# Mutating an antibody against a Clostridium DUF1659 protein

The target was a DUF1659 domain-containing protein from Clostridium.

Target sequence: MTESILTRISLEVEYKAGLDKEGKDVFKKQSFIGIKEDASDEALCIIGNSIGDVLDTQIYRVSKGLKYELINL

Starting antibody Fv, with heavy (H:) and light (L:) chains each numbered sequentially: VH: EVQLVQSGAEVKKPGSSVKVSCKASGGTFRYYALSWVRQAPGQGLEWMGGIIPYFGSANYAQKFQGRVTITADESTSTAYMELSSLRSEDTAVYYCARSRGYTGVLNIWGQGTLVTVSS VL: NFMLTQPHSVSESPGKTVTISCTRSSGSSGNMRVYWYQQRPGSAPTTVIYRSNERPSGVPDRFSGSIDSSSNSASLTISGLKTEDEADYYCQSGDYVEKHKVFGGGTKLTVL

All structures and binding outcomes here were predicted by computer rather than measured.

## H:S57L

H:Ser57, in CDR-H2, had no stable contact with the target. With leucine there, computed binding went up, making this design the current lead. H:Leu57 rested against target Phe32 and Ile51, probably covering hydrophobic surface that the small, polar serine had left exposed.

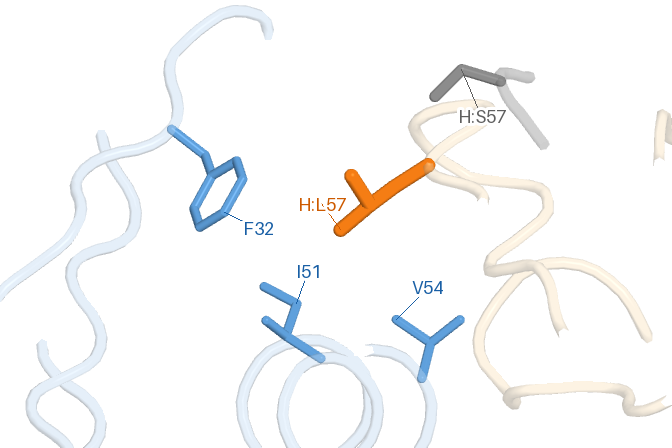
H:S57L near target Phe32, Ile51 and Val54, with the old side chain gray, the new one orange and target residues blue. These views use one predicted model apiece and draw its polar contacts as dashes; the text follows the consensus of the predictions, so the two can differ.

## H:Y32L/H:Y102S/L:G94Q/L:Y96S

Both heavy-chain tyrosines touched target Ile46, and H:Tyr102 also met Asn49. L:Gly94 grazed target Asp56, while L:Tyr96 lay against Ala17, Gly18 and Thr57. Computed binding went down. H:Leu32 held onto Ile46, but H:Ser102 lost it and L:Ser96 found no lasting partner. Losing aromatic surface likely outweighed L:Gln94's new packing against Asp56.

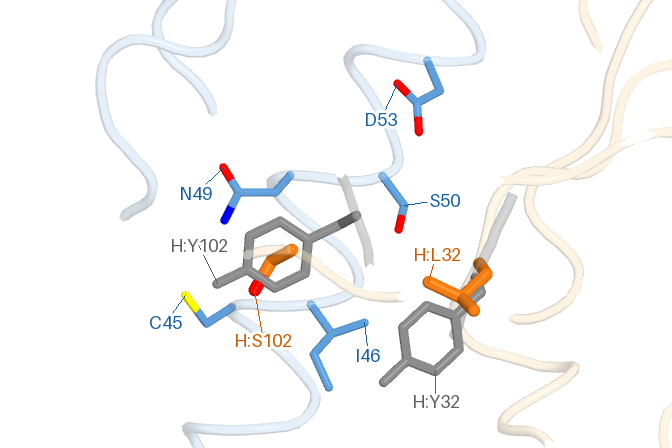
H:Y102S and H:Y32L beside target Ile46 and Asn49.

## L:K99Q

L:Lys99, in CDR-L3, only brushed target Tyr15, Leu55 and Asp56. Computed binding held about steady, and the mutation was left behind. Glutamine merely grazed Asp56, suggesting that the lysine's charge had contributed little.

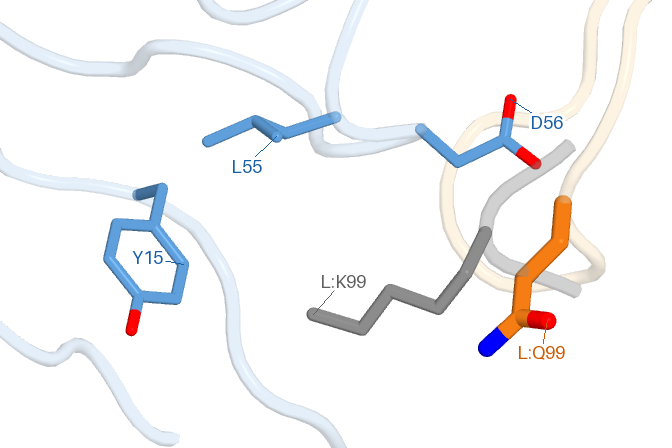
L:K99Q with target Tyr15, Leu55 and Asp56.

## L:Y96Q

This design replaced the ring that covered target Ala17, Gly18 and Thr57. Computed binding hardly moved, so tyrosine stayed. L:Gln96 just skimmed target Asp56 and Gln58, implying that the ring's contacts were dispensable.

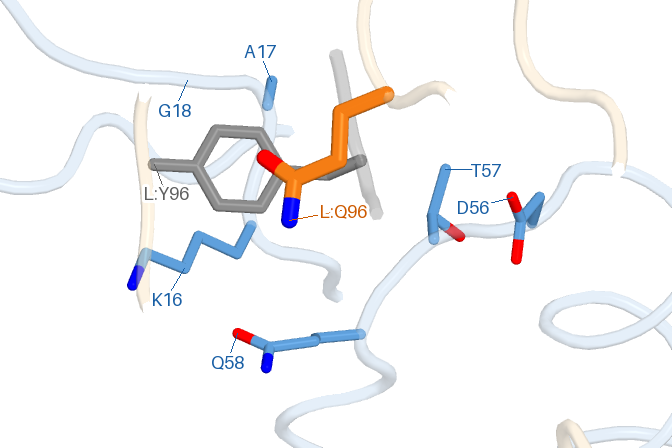
L:Y96Q among target Ala17, Gly18, Asp56, Thr57 and Gln58.

## H:Y54R/H:L57I

H:Tyr54 hydrogen-bonded to the backbone of target Lys36 and touched Ile47, while H:Leu57 met Phe32 and Ile51. Computed binding went down sharply, and no reliable bound structure emerged. Arginine near target Lys36 may have been repelled, or beta-branched isoleucine may have fitted poorly.

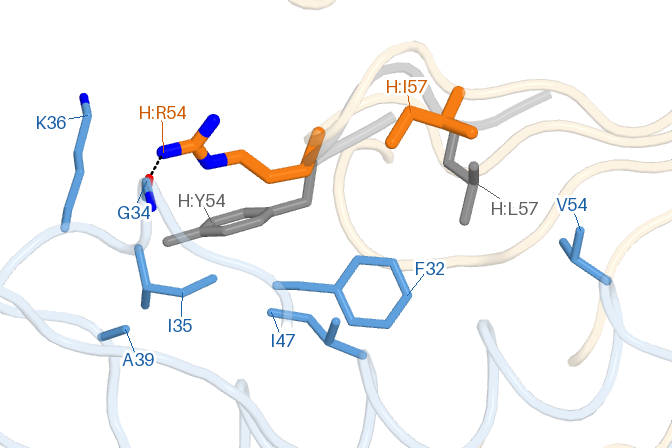
H:Y54R/H:L57I near target Phe32, Lys36 and Ile47.

## H:Y32N/H:G104N/L:G94Y/L:Y96L

H:Tyr32 touched target Ile46, and H:Gly104's backbone hydrogen-bonded to Asp53. L:Gly94 brushed target Asp56, and L:Tyr96 covered Ala17, Gly18 and Thr57. Computed binding fell steeply. The antibody could not be placed with confidence, perhaps because larger side chains crowded the two glycine sites.

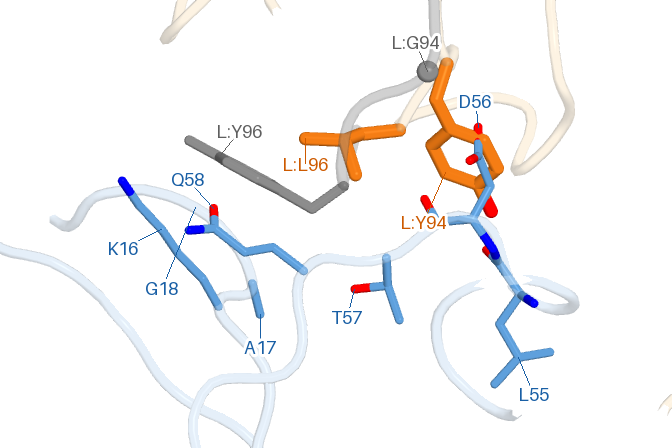
L:Y96L and L:G94Y, overlaid on the earlier design's pose, near target Ala17, Asp56 and Thr57.

## H:A33L/L:Y96L

H:Ala33 sat against target Asp53, and L:Tyr96 against Ala17, Gly18 and Thr57. With both changed to leucine, computed binding went down. H:Leu33 added target Val54 and L:Leu96 met Leu55 and Thr57, but H:Asn59 lost its hydrogen bond to Val54's backbone. Extra bulk may have shifted the fit.

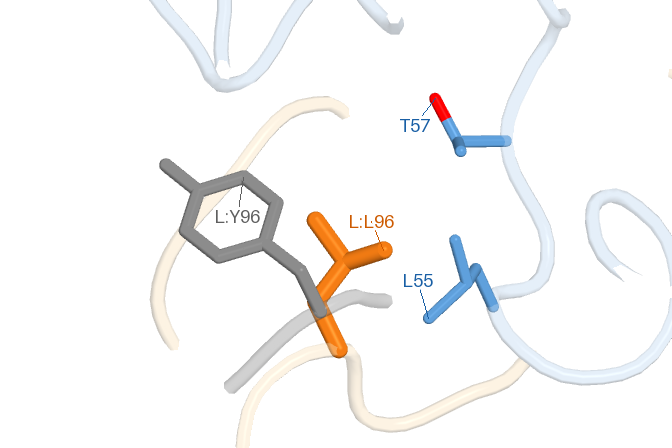
L:Y96L by target Leu55 and Thr57, with the old binder overlaid on the new pose.

## H:I52L/H:G101P/L:S28N/L:K99Q

H:Ile52 contacted target Ser50, Ile51 and Val54, and L:Lys99 brushed Tyr15, Leu55 and Asp56. H:Gly101 and L:Ser28 had no stable partners. Computed binding went up sharply, and all four mutations entered the current lead.

H:Pro101 now pressed on target Ile46, and H:Leu52 kept Ser50 and Ile51. L:Asn28 and L:Gln99 made little or no contact. Proline plausibly added nonpolar packing while stiffening CDR-H3, though its contribution was not isolated.

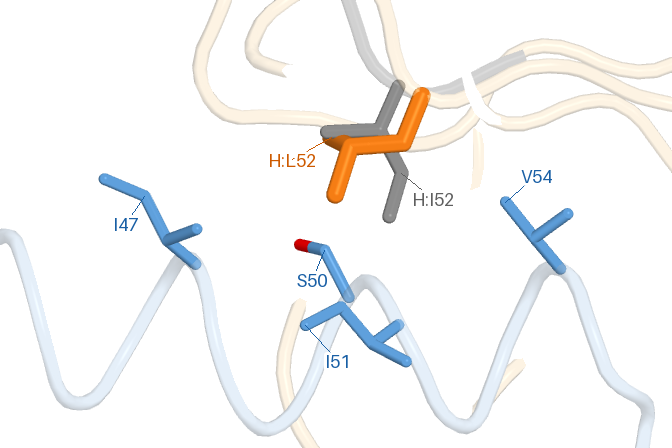
H:I52L with target Ile47, Ser50, Ile51 and Val54.

## L:H100Q

L:His100, in CDR-L3, made only glancing contact with target Asp56. Glutamine sent computed binding up and joined the current lead. It touched Asp56 just as lightly, so the contacts did not explain the gain.

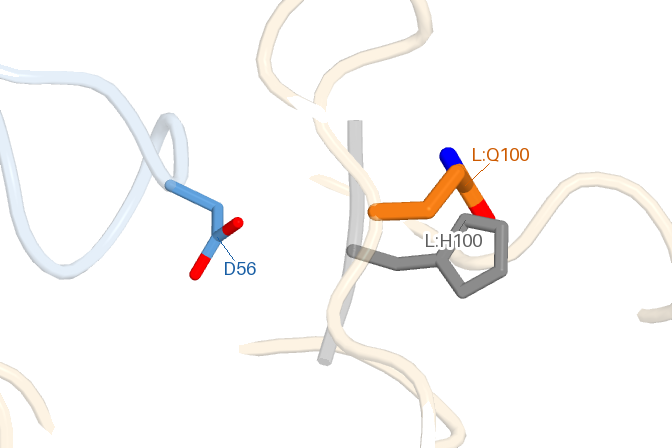
L:H100Q beside target Asp56.

## H:S99I

H:Ser99, in CDR-H3, rested against target Asp53. Computed binding was essentially unchanged, and the current lead stood. Isoleucine met the same aspartate, whose charged side chain presumably offered little reward for extra hydrocarbon.

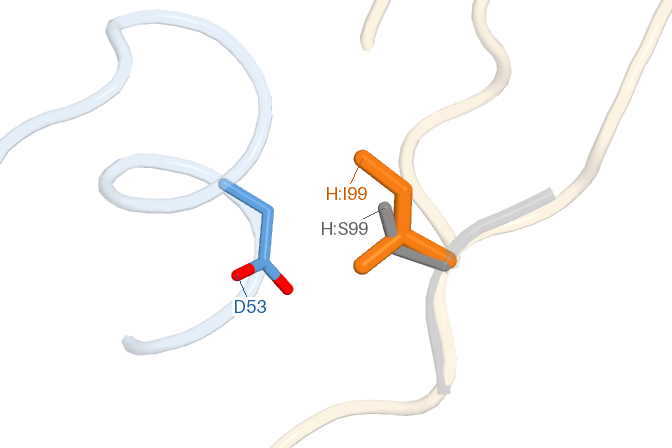
H:S99I beside target Asp53.

## H:L52F/H:F55Y/L:D95E/L:Y96N

H:Leu52 touched target Ser50 and Ile51, and H:Phe55 nestled among Leu11, Phe32, Ile35, Ile47 and Ile51. L:Asp95's backbone hydrogen-bonded to target Asp56, while L:Tyr96 now met Lys16 and Thr57 and hydrogen-bonded to Asp25.

Computed binding dropped a long way, leaving no trustworthy pose. A bulkier H:Phe52 or a buried hydroxyl on H:Tyr55 could have disrupted the hydrophobic cluster, but the light-chain mutations might also have mattered.

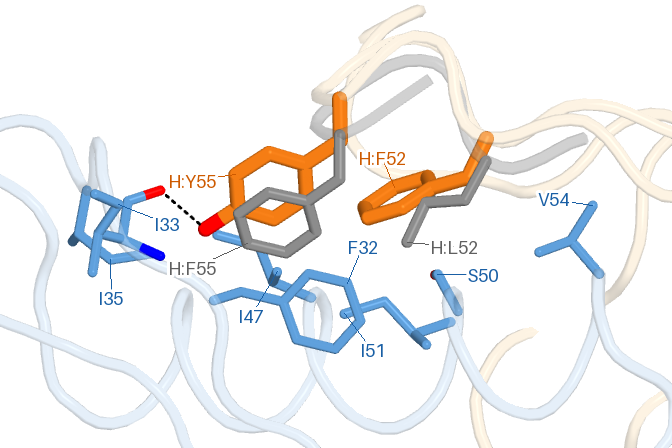
H:F55Y and H:L52F among target Phe32, Ile35, Ile47 and Ile51.

## H:Y31D

H:Tyr31, in CDR-H1, lay against target Ala43 and Ile47, and its backbone hydrogen-bonded to Ser50. Computed binding stayed about level, and tyrosine was retained. Aspartate preserved the Ile47 contact and the backbone bond, which may explain the tolerance.

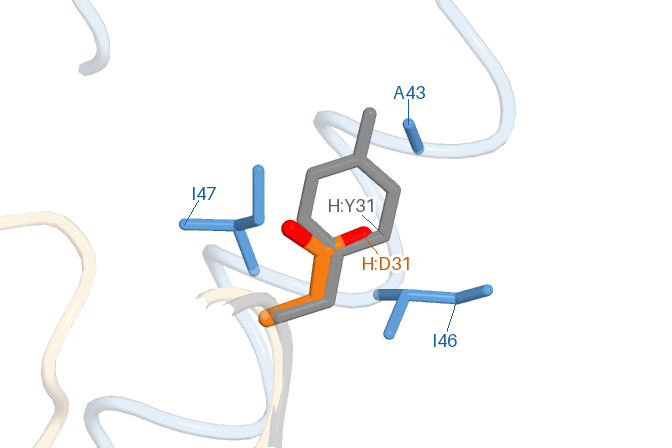
H:Y31D near target Ala43, Ile46 and Ile47.

## H:S99I/L:G94N

H:Ser99 contacted target Asp53, and L:Gly94 grazed Asp56. Computed binding went up, and this pair was carried into the current lead. Both positions kept much the same contacts, but H:Ala33 and H:Leu52 gained target Val54, and H:Leu57 gained Leu55. Since H:S99I alone had been neutral, the asparagine or the combination probably helped the antibody settle against these hydrophobic residues.

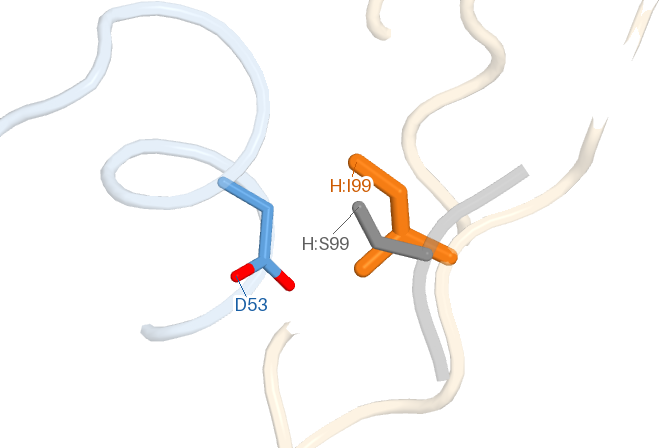
H:S99I with target Asp53.

## L:Q99I

By now, L:Gln99 hydrogen-bonded to the backbone of target Leu55 and lay against Asp56 and Thr57. Isoleucine drove computed binding far down. It touched Leu55, but its side chain could not hydrogen-bond, and H:Ala33 and H:Leu52 lost target Val54. Glutamine, once interchangeable with lysine, had apparently become an anchor as its surroundings changed.

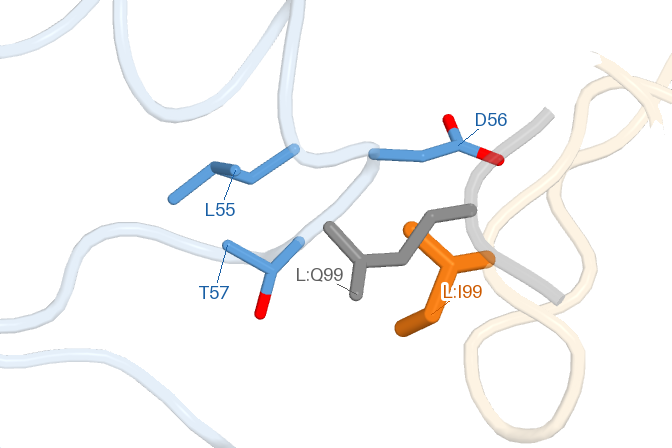
L:Q99I beside target Leu55, Asp56 and Thr57.

## H:Y31F/H:I51L/H:L52S/L:Q99D

H:Tyr31 engaged target Ala43, Ile47 and Ser50, while H:Ile51 skimmed Val54. H:Leu52 covered target Ser50, Ile51 and Val54, and L:Gln99 held Leu55 through Thr57. Computed binding plunged, with no dependable model of the complex. Serine may have sacrificed hydrophobic packing, and aspartate may have repelled target Asp56.

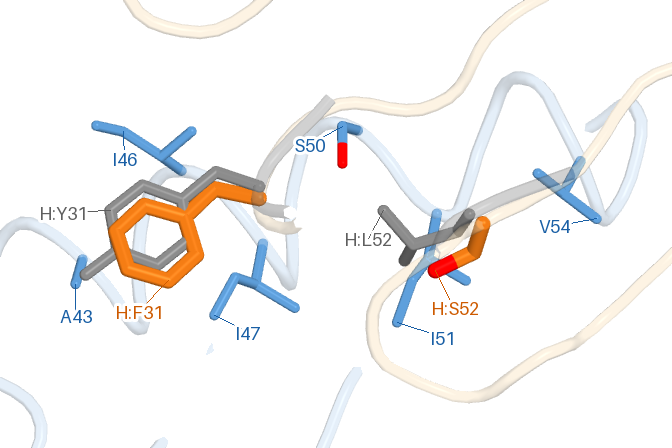
H:Y31F and H:L52S along target Ala43, Ile47, Ser50, Ile51 and Val54.

## H:F55V

H:Phe55 reached target Leu11, Phe32, Ile35, Ile47 and Ile51. When it shrank to valine, computed binding went down. Only the Phe32 contact survived, suggesting that this site needed size as well as hydrophobicity.

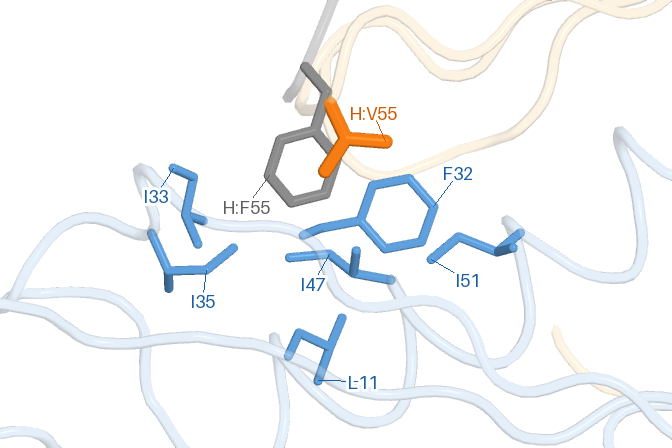
H:F55V among target Leu11, Phe32, Ile35, Ile47 and Ile51.

## H:Y54G

H:Tyr54 leaned on target Ile35, Lys36 and Ile47 and hydrogen-bonded to Lys36's backbone. Removing its side chain lowered computed binding. Glycine made no lasting contact, and H:Phe55 lost target Leu11 and Ile51, so the tyrosine probably also helped position its neighbor.

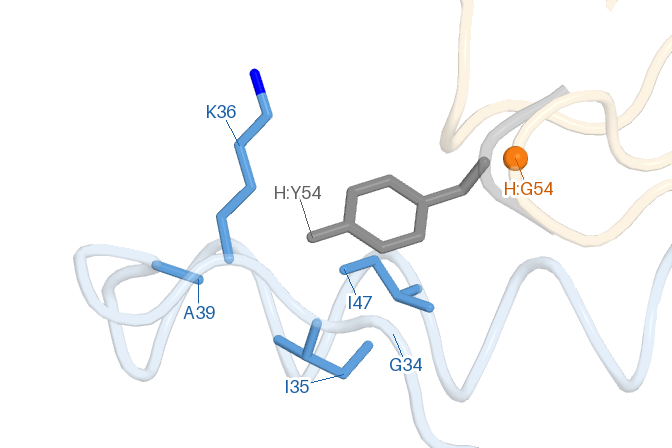
H:Y54G near target Ile35, Lys36 and Ile47.

## H:I99S/H:P101G/L:N28S/L:Q100H

This design restored four starting residues. H:Ile99 had touched target Asp53, H:Pro101 had met Ile46 and L:Gln100 had grazed Asp56, while L:Asn28 had no stable partner. Computed binding went down. H:Gly101 lost Ile46 and H:Ser99 scarcely reached Asp53, consistent with looser CDR-H3 packing, although no single reversion could be blamed.

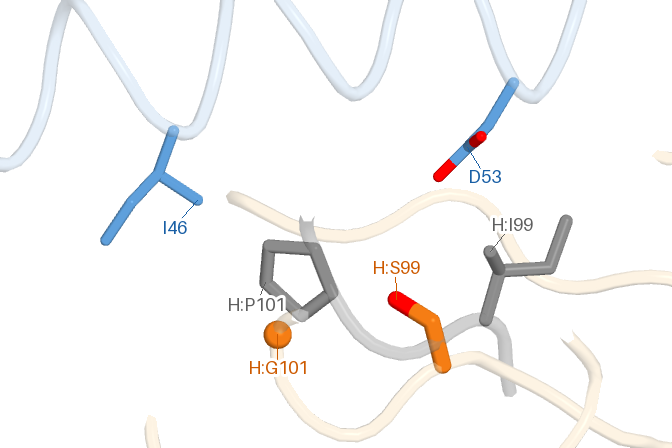
H:P101G and H:I99S with target Ile46 and Asp53.

## The final design

The best design carried H:I52L/H:S57L/H:S99I/H:G101P/L:S28N/L:G94N/L:K99Q/L:H100Q. Its computed binding was far above the starting antibody's, and its interface was predicted with confidence.

Final sequence: VH: EVQLVQSGAEVKKPGSSVKVSCKASGGTFRYYALSWVRQAPGQGLEWMGGILPYFGLANYAQKFQGRVTITADESTSTAYMELSSLRSEDTAVYYCARIRPYTGVLNIWGQGTLVTVSS VL: NFMLTQPHSVSESPGKTVTISCTRSSGNSGNMRVYWYQQRPGSAPTTVIYRSNERPSGVPDRFSGSIDSSSNSASLTISGLKTEDEADYYCQSNDYVEQQKVFGGGTKLTVL

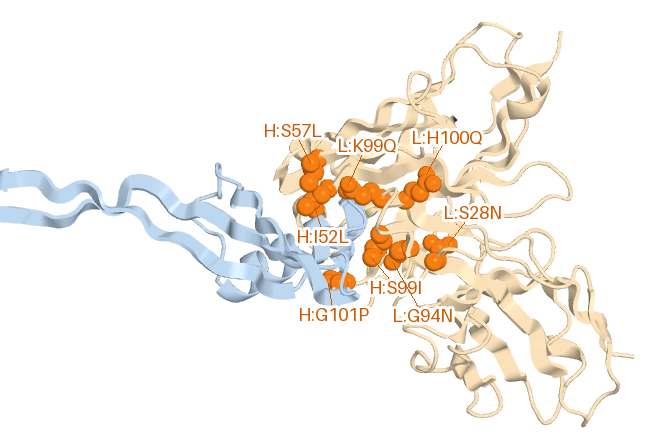
The final complex, with the target pale blue, the binder pale orange and mutated side chains as orange spheres.

## What this target wants from a binder

The predictions favored a hydrophobic CDR-H2. H:Phe55 supplied a large ring for the target's cluster around Phe32, Ile35 and Ile47, while H:Leu52 and H:Leu57 covered target Ile51 and Val54. H:Tyr54 combined packing with a hydrogen bond to target Lys36's backbone. Nearby, the rings of H:Tyr32, H:Pro101 and H:Tyr102 covered target Ile46.

Along target Asp53 to Thr57, the favored design added polar partners. H:Asn59 and L:Gln99 hydrogen-bonded to the backbone, and L:Lys101 formed a salt bridge with Asp56. L:Gln100 was also preferred, as was L:Asn94 alongside H:Ile99.

H:Tyr31 and L:Tyr96 each tolerated a polar replacement. The predictions argued against shrinking H:Tyr54 or H:Phe55, or trading L:Gln99's hydrogen bond for a hydrophobic side chain. Less certainly, because these came with other mutations, they disfavored arginine at H:54, extra bulk at H:33, and serine or phenylalanine at H:52.